The surface this binder covers is mostly helical, with loops at its edges and a mixture of hydrophobic and charged side chains. It belongs to a PH domain-containing protein from a Chloroflexota bacterium, and the sequence shown may be one domain of that protein. The binder is a nanobody.

Target: MNTPADHIAWVRTLIALSPVVAGHRIIRETVEETVAIYRYRVTLLDSSLLEMSERVAQRGTGVVVTKYSFHWQDSSGNLIARWDTAPHHLSLPTFPHHIHDGGEANIQPHAQVSIADVLVEIARRLQERR

Starting nanobody: QVQLVESGGGLVQPGGSLRLSCAASGFTFSYYFMAWFRQAPGKEREGVSWLSPSGVVTTYVDSVKDRFTISRHNANNTVYLQMNMLKPEDTAIYYCAANILLPLKLPPKEVDYWGQGTQVTVSS

Predicted structure:
């Protein structure tokens, strides 16, 4: 059985083990029996920032992520990419899941992602810039 | 106790298809990257395909792209490899693997868990 606390522990494990992460800060974290909410600010090895947030809820023997935002910006504060579930793009075939890639206005459909998917993609893009 | 049990291997003619399955137990399956590796006679074990915990991000080696499809069903703790347009050079023991991080060129010795393997033979 997976709980919201188990999900939070998993997220922290991924951050701790990721080869592209330089450090992180907890901006907010609330962990209750059936719901957890977090916001973490992750500094990457190239000095860019990943601001991560999720709301997770207990559903049966597991958890479901009911909303997320993974906001990646360069050291000057410019958006590189954001994966989120904000409900502003009703016509997308993947609603509410979408990506802002390279700029706020460049909105594209995207399958639901977890932090594991986002960290893989970030690692891939950082490797390509070298 | 972690177990990864592969099934679905066998003998198939060139151009044929097989679907491999790997049943997982003893760990939280939905937290792990899952992968298939293969080892041909006289060769080192090599990665074939990987997918993320959600199944959204997948990777394939060039030699199997557009022929093999990796997928997972987290409710059943199972990962699959659909192998189409099989060639004699696909003959190998296929191993299921699990790792907490994506194995971007992960050496076999750094994989968290291995299955026992299932034989695939492509021969006329």
């Amino acid at each position: 059985m997976n709980t919201p606390a188990d999900h939070i522990a998993w997220v922290r494990t991924l951050i701790a083990l990721s080869p592209v992460v330089a450090g992180h800060r907890i901006i907010r974290e609330t962990v209750e029996e059936t719901v957890a909410i977090y916001r973490y600010r992750v500094t990457l090895l190239d000095s860019s920032l990943l601001e991560m947030s999720e709301r997770v809820a207990q559903r049966g023997t597991g958890v479901v992520v009911t909303k997320y935002s993974f906001h990646w910006q360069d050291s000057s504060g410019n958006l590189i990419a954001r994966w989120d579930t904000a409900p502003h793009h009703l016509s997308l075939p993947t609603f509410p899941h979408h990506i802002h890639d390279g700029g706020e206005a460049n909105i594209q459909p995207h399958a639901q992602v977890s932090i594991a998917d986002v960290l893989v993609e970030i690692a891939r893009r950082l490797q390509e810039r070298r | 106790q972690v177990q990864l049990v592969e099934s679905g291997g066998g003998l198939v003619q060139p151009g044929g298809s097989l679907r491999l399955s790997c049943a997982a137990s003893g760990f939280t399956f939905s937290y792990y990257f899952m992968a298939w590796f293969r080892q041909a006679p006289g060769k080192e074990r090599e990665g074939v395909s990987w997918l993320s915990p959600s199944g959204v991000v997948t990777t394939y080696v060039d030699s199997v792209k557009d022929r093999f499809t990796i997928s997972r069903h987290n409710a059943n703790n199972t990962v699959y490899l659909q192998m189409n347009m099989l060639k004699p050079e696909d003959t190998a023991i296929y191993y299921c693997a699990a790792n907490i991080l994506l194995p971007l060129k992960l050496p076999p010795k750094e994989v968290d868990y291995w299955g026992q393997g299932t034989q695939v033979t492509v021969s006329s």

Every structure here is computed, and every statement about binding comes from a prediction of the interface, not a measurement. Residues are numbered sequentially along each chain, without an antibody numbering scheme.

At the start, the nanobody's CDR1 loop meets the target around W10 and V120, CDR2 hydrogen-bonds to target D117, and CDR3 lies against target L17 and V120. Each variant is made from the best design so far, called the template.

What does Y31I do in CDR1, where the tyrosine rests against target W10, hydrogen-bonds to it through the binder's backbone, and makes another hydrogen bond to the backbone of target H7? The mutation is predicted to weaken binding, and the template stays. The variant has no reliable bound position, so its contacts are unknown. Isoleucine probably lacks the reach and broad face that tyrosine offers this helix.

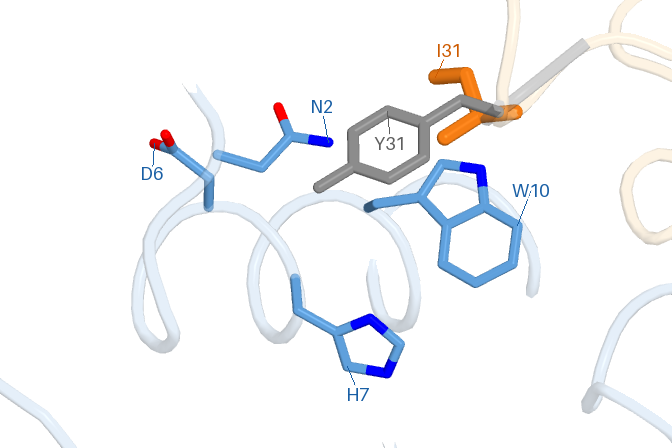
Y31I near target H7 and W10, with the old side chain gray, the new one orange and target residues blue. These views use one predicted model apiece and draw its polar contacts as dashes; the description keeps to bonds found in a majority of the models.

In CDR3, I100 only grazes target W10, L14 and L17, while L102 sits against target V120. How does the pair I100F and L102V fare? It is expected to hurt and is dropped. No dependable complex emerges. The ring may crowd the helix, or the shorter valine may give up contact with V120, but the two effects cannot be separated.

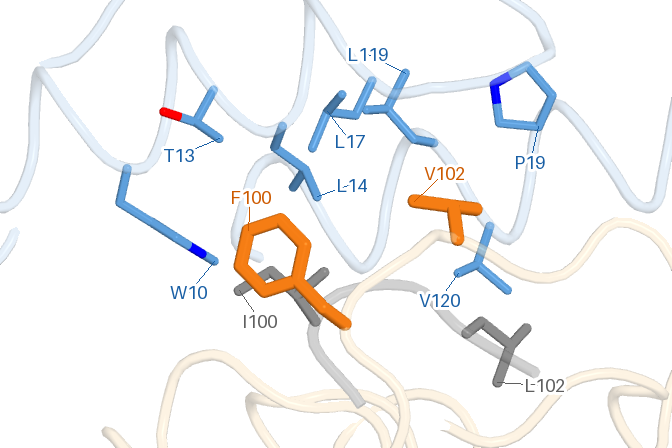
I100F and L102V, with target W10, L14, L17 and V120.

What about T59V with L101D, given that T59 in CDR2 brushes target R124 and L101 in CDR3 leans on target L17? Together they are predicted to weaken binding, so neither is kept. The variant's placement is uncertain. A carboxylate beside L17 would plausibly lose water without gaining a partner, although removing the threonine hydroxyl could also matter.

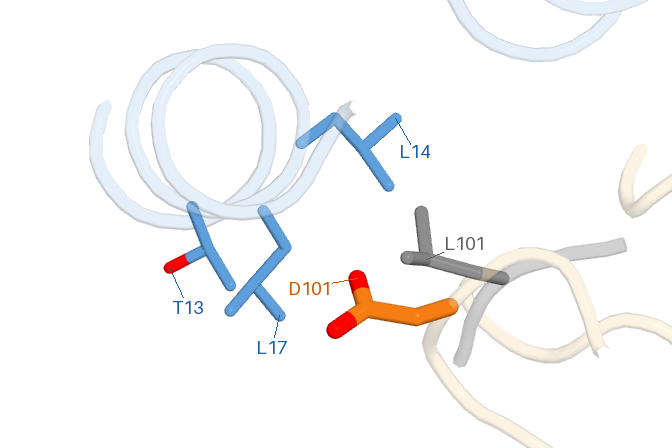
L101D near target T13, L14 and L17, with the variant laid onto the template's pose.

Y31F removes the hydroxyl from the CDR1 residue that meets target H7 and W10, and I100V trims the CDR3 residue that skims target W10, L14 and L17. What follows when they come together? They are expected to hurt, leaving the template unchanged. The model cannot place this variant with confidence. Losing the hydrogen bond to H7 is one possible cause, and thinner hydrophobic contact at binder position 100 is another.

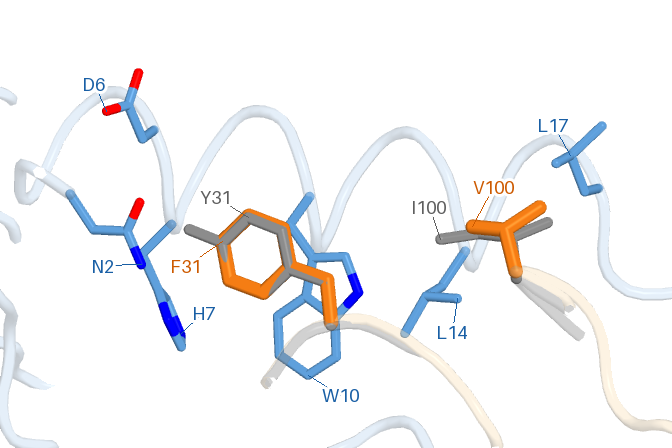
Y31F and I100V, overlaid on the template's pose, with target H7, W10, L14 and L17.

F33 in CDR1 lies against target A116 and V120. How does F33L change things? It is predicted to weaken binding and is set aside, with no trustworthy pose to inspect. Leucine is still hydrophobic, which suggests that shape matters here: a flat ring may cover these small target side chains more fully.

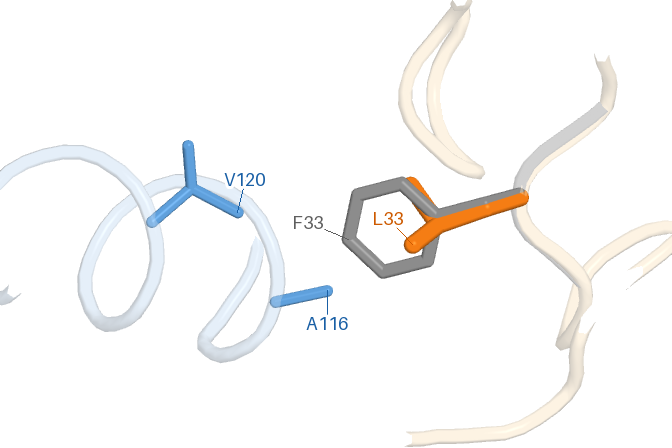
F33L, overlaid on the template's pose, beside target A116 and V120.

What happens when L101S puts a small polar side chain in place of the CDR3 leucine that touches target L17? The mutation is expected to help, and this variant becomes the template. Serine still contacts L17, while in CDR2 the backbone of T58 and residue T59 gain hydrogen bonds to target R124. The change may let the nanobody settle differently and engage that arginine, a reminder that a mutation can act far from its own site.

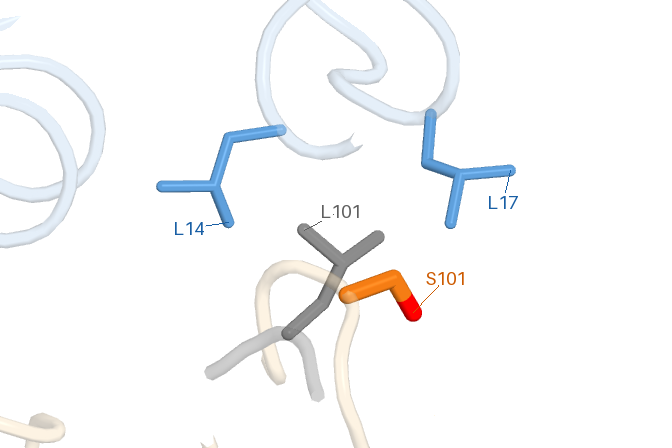
L101S beside target L14 and L17.

S52 in CDR2 hydrogen-bonds to target D117, whereas E110 in CDR3 has no lasting contact with the target. What comes of S52T with E110D? The pair is predicted to strengthen binding greatly, and both mutations enter the template. T52 keeps the hydrogen bond and also presses against target D117 and V120, although binder Y31 loses its bond to target H7. Binder D110 still has no steady partner on the target. Threonine's added methyl group is the likelier explanation, since it supplies packing while preserving the hydroxyl, but neither mutation is tested alone.

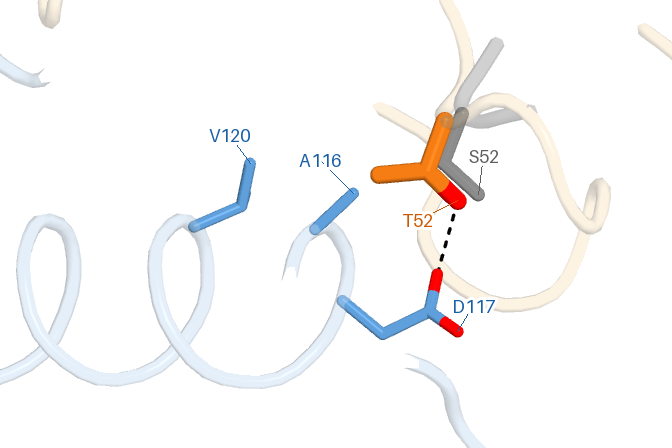
S52T with target A116, D117 and V120.

Next door in CDR2, P53 nestles against target W10 and A116. What is the effect of P53Y? It is expected to hurt badly, so proline stays. No convincing bound arrangement is found. Tyrosine may be too bulky for this spot, and the loop may also depend on proline's restricted backbone to hold its shape.

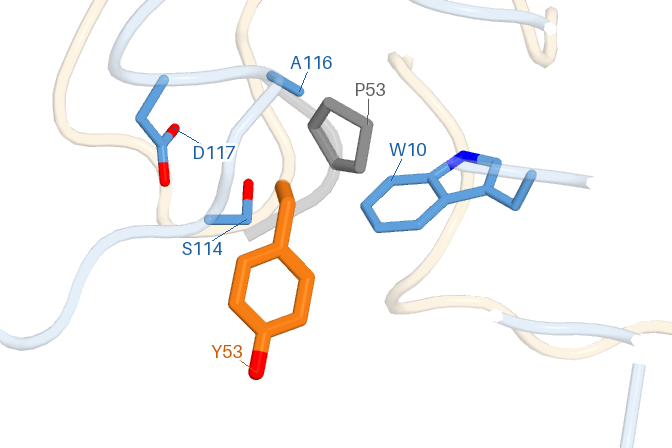
P53Y among target W10, S114, A116 and D117.

Binder Y31 now holds target W10 through packing and a backbone hydrogen bond, while binder T52 bonds to target D117 and touches both it and V120. Where do Y31G and T52S lead? They are predicted to weaken binding sharply and are discarded. The pose is unreliable, but both mutations remove atoms that contact the target, so lost packing is a reasonable guess. The share due to each is unknown.

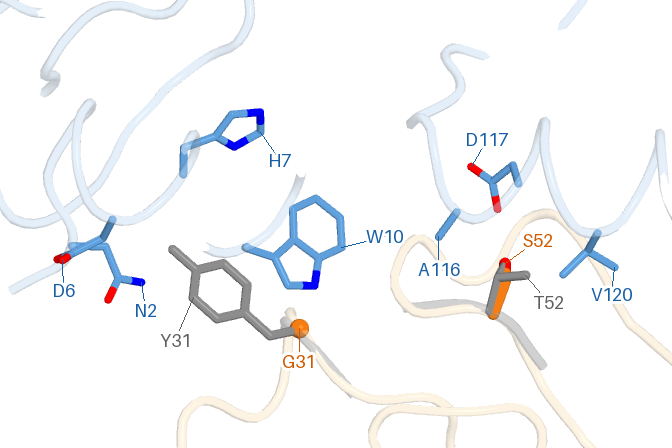
Y31G and T52S, overlaid on the template's pose, with target W10, D117 and V120.

And T52G alone, which removes the CDR2 side chain that engages target D117 and V120? This is expected to hurt a great deal, and the template keeps its threonine. Although the variant's contacts cannot be read, the single mutation shows that this position matters to the prediction, presumably because glycine offers neither a hydroxyl for D117 nor a methyl for V120.

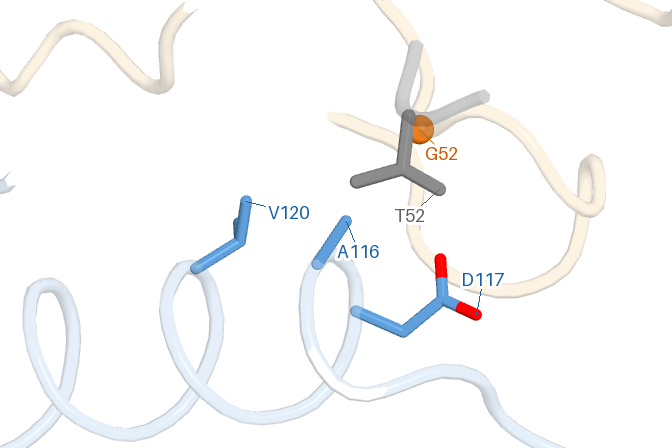
T52G near target A116, D117 and V120.

How does the nanobody respond to Y31G with L102V, when Y31 in CDR1 lies on target W10 and L102 in CDR3 now only skims target P19? The combination is predicted to weaken binding severely and is not carried forward. There is no secure pose. Stripping the ring away from W10 seems the larger loss, though L102V also appears in an earlier unfavorable pair and may contribute.

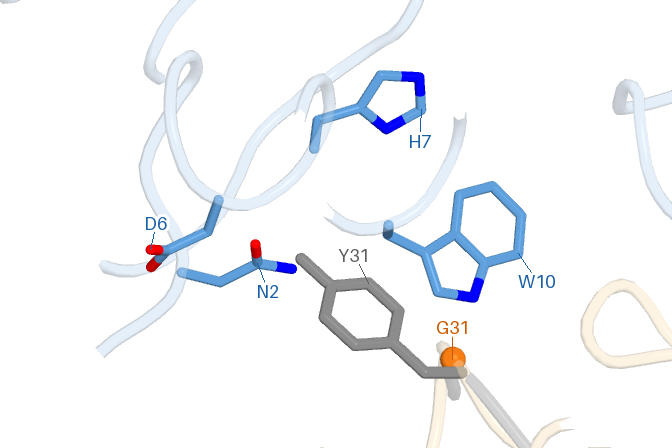
Y31G with target N2, D6, H7 and W10.

T52E alters the CDR2 contact with target D117 and V120, and L104S alters a CDR3 leucine resting on target P19 and A123. What is their joint effect? They are expected to hurt heavily, and the template stands. With no reliable complex, the reasons are inferred from chemistry: glutamate would bring a negative charge close to D117, and serine would give up hydrophobic contact.

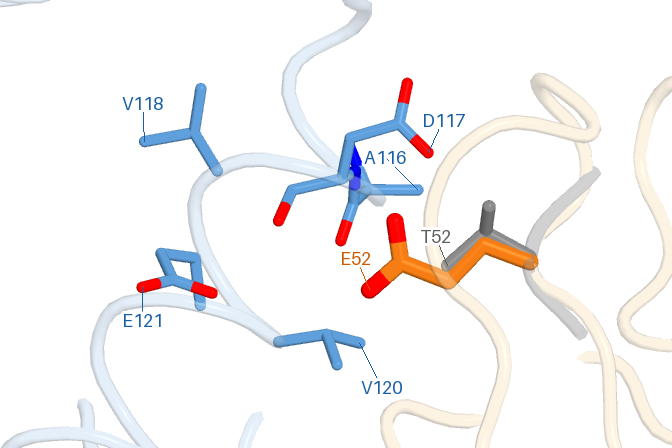
T52E, overlaid on the template's pose, near target D117, V120 and E121.

P107 in CDR3 makes no persistent contact with the target. What does P107A do? It is predicted to strengthen binding and joins the template. Alanine makes no steady contact either, but binder L102 gains packing against target L119, while binder L104 loses its contact with target A123. These shifts do not clearly explain the gain. Removing proline may let the loop adopt a more suitable shape.

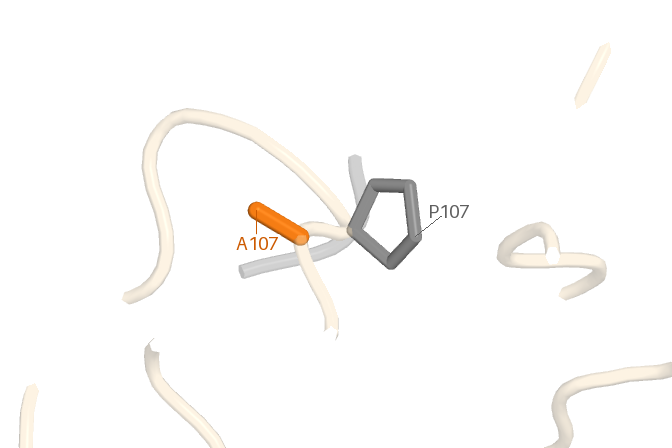
P107A, with no target residue close enough to be drawn.

In the template, T59 in CDR2 hydrogen-bonds to target R124, and S101 in CDR3 touches target L17. What results from T59I with S101W? The pair is expected to help, and both mutations are kept. I59 only brushes R124, but W101 spreads across target L17, S18, P19, L119 and V120. Binder L102 gives up its contacts with target P19, L119 and V120, and binder L104 regains target A123. Tryptophan appears to take over this largely hydrophobic patch, perhaps outweighing the lost hydrogen bond, though its effect is not isolated from T59I. The earlier gain from serine therefore need not mean that position 101 has to be small.

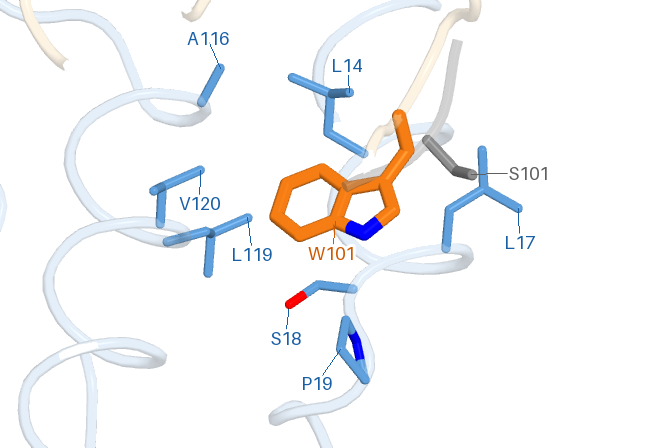
S101W with target L17, S18, P19, L119 and V120.

W50 in CDR2 rests on target V120. How does W50V turn out? It is predicted to weaken binding greatly, so tryptophan remains. Valine makes no steady contact with the target. It is probably too short to reach V120, and the large ring may also support neighboring binder side chains.

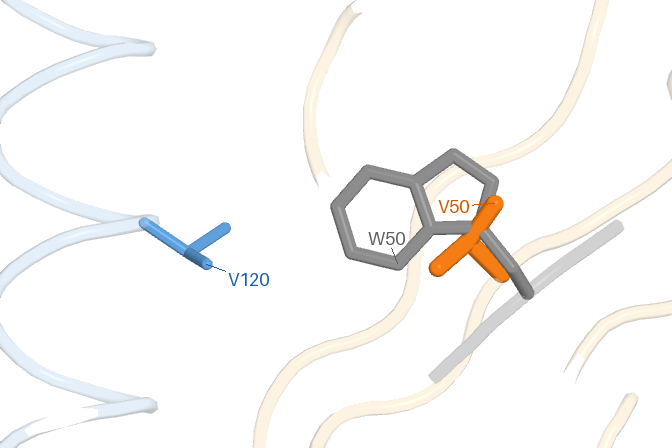
W50V beside target V120.

The best design overall carries S52T, T59I, L101W, P107A and E110D relative to the start. It is predicted to bind far better than the starting nanobody, and its interface is modelled with confidence.

Final nanobody: QVQLVESGGGLVQPGGSLRLSCAASGFTFSYYFMAWFRQAPGKEREGVSWLTPSGVVTIYVDSVKDRFTISRHNANNTVYLQMNMLKPEDTAIYYCAANIWLPLKLAPKDVDYWGQGTQVTVSS

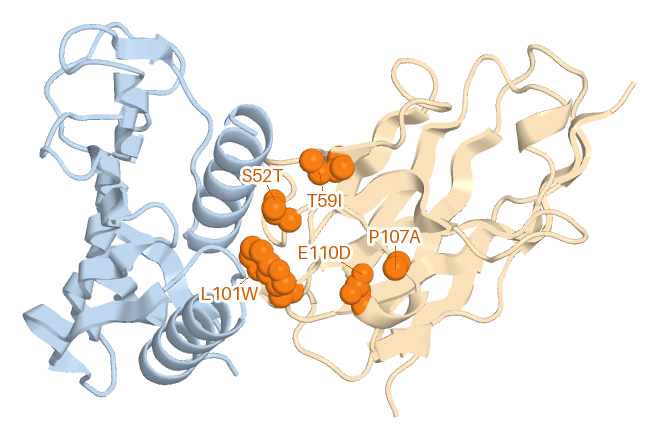
The whole final complex, with the target pale blue, the binder pale orange and the side chains that differ from the start as orange spheres.

The predictions favor a binder that covers the target's hydrophobic surface broadly and offers hydroxyl groups to target D117. Around target W10, they favor tyrosine at binder position 31, which again bonds to the backbone of target H7 in the final model, and proline at 53, with binder I100 lying on target W10 and T13. At target D117, binder T52 and S54 supply hydrogen bonds while V56 and V57 add packing. Target V120 is best covered by the aromatic side chains of binder F33, W50 and W101, the last extending to target L17 and P19. Binder L104 adds nonpolar contact with target A123, R124 and Q127, and alanine is preferred to proline at binder position 107.

The predictions argue against shrinking the aromatic residues at binder positions 31, 33 and 50, removing the side chain at 52, or putting a bulky ring at 53. Acidic residues at 52 and 101, valine at 102 and serine at 104 also look best avoided, though that evidence comes only from paired mutations.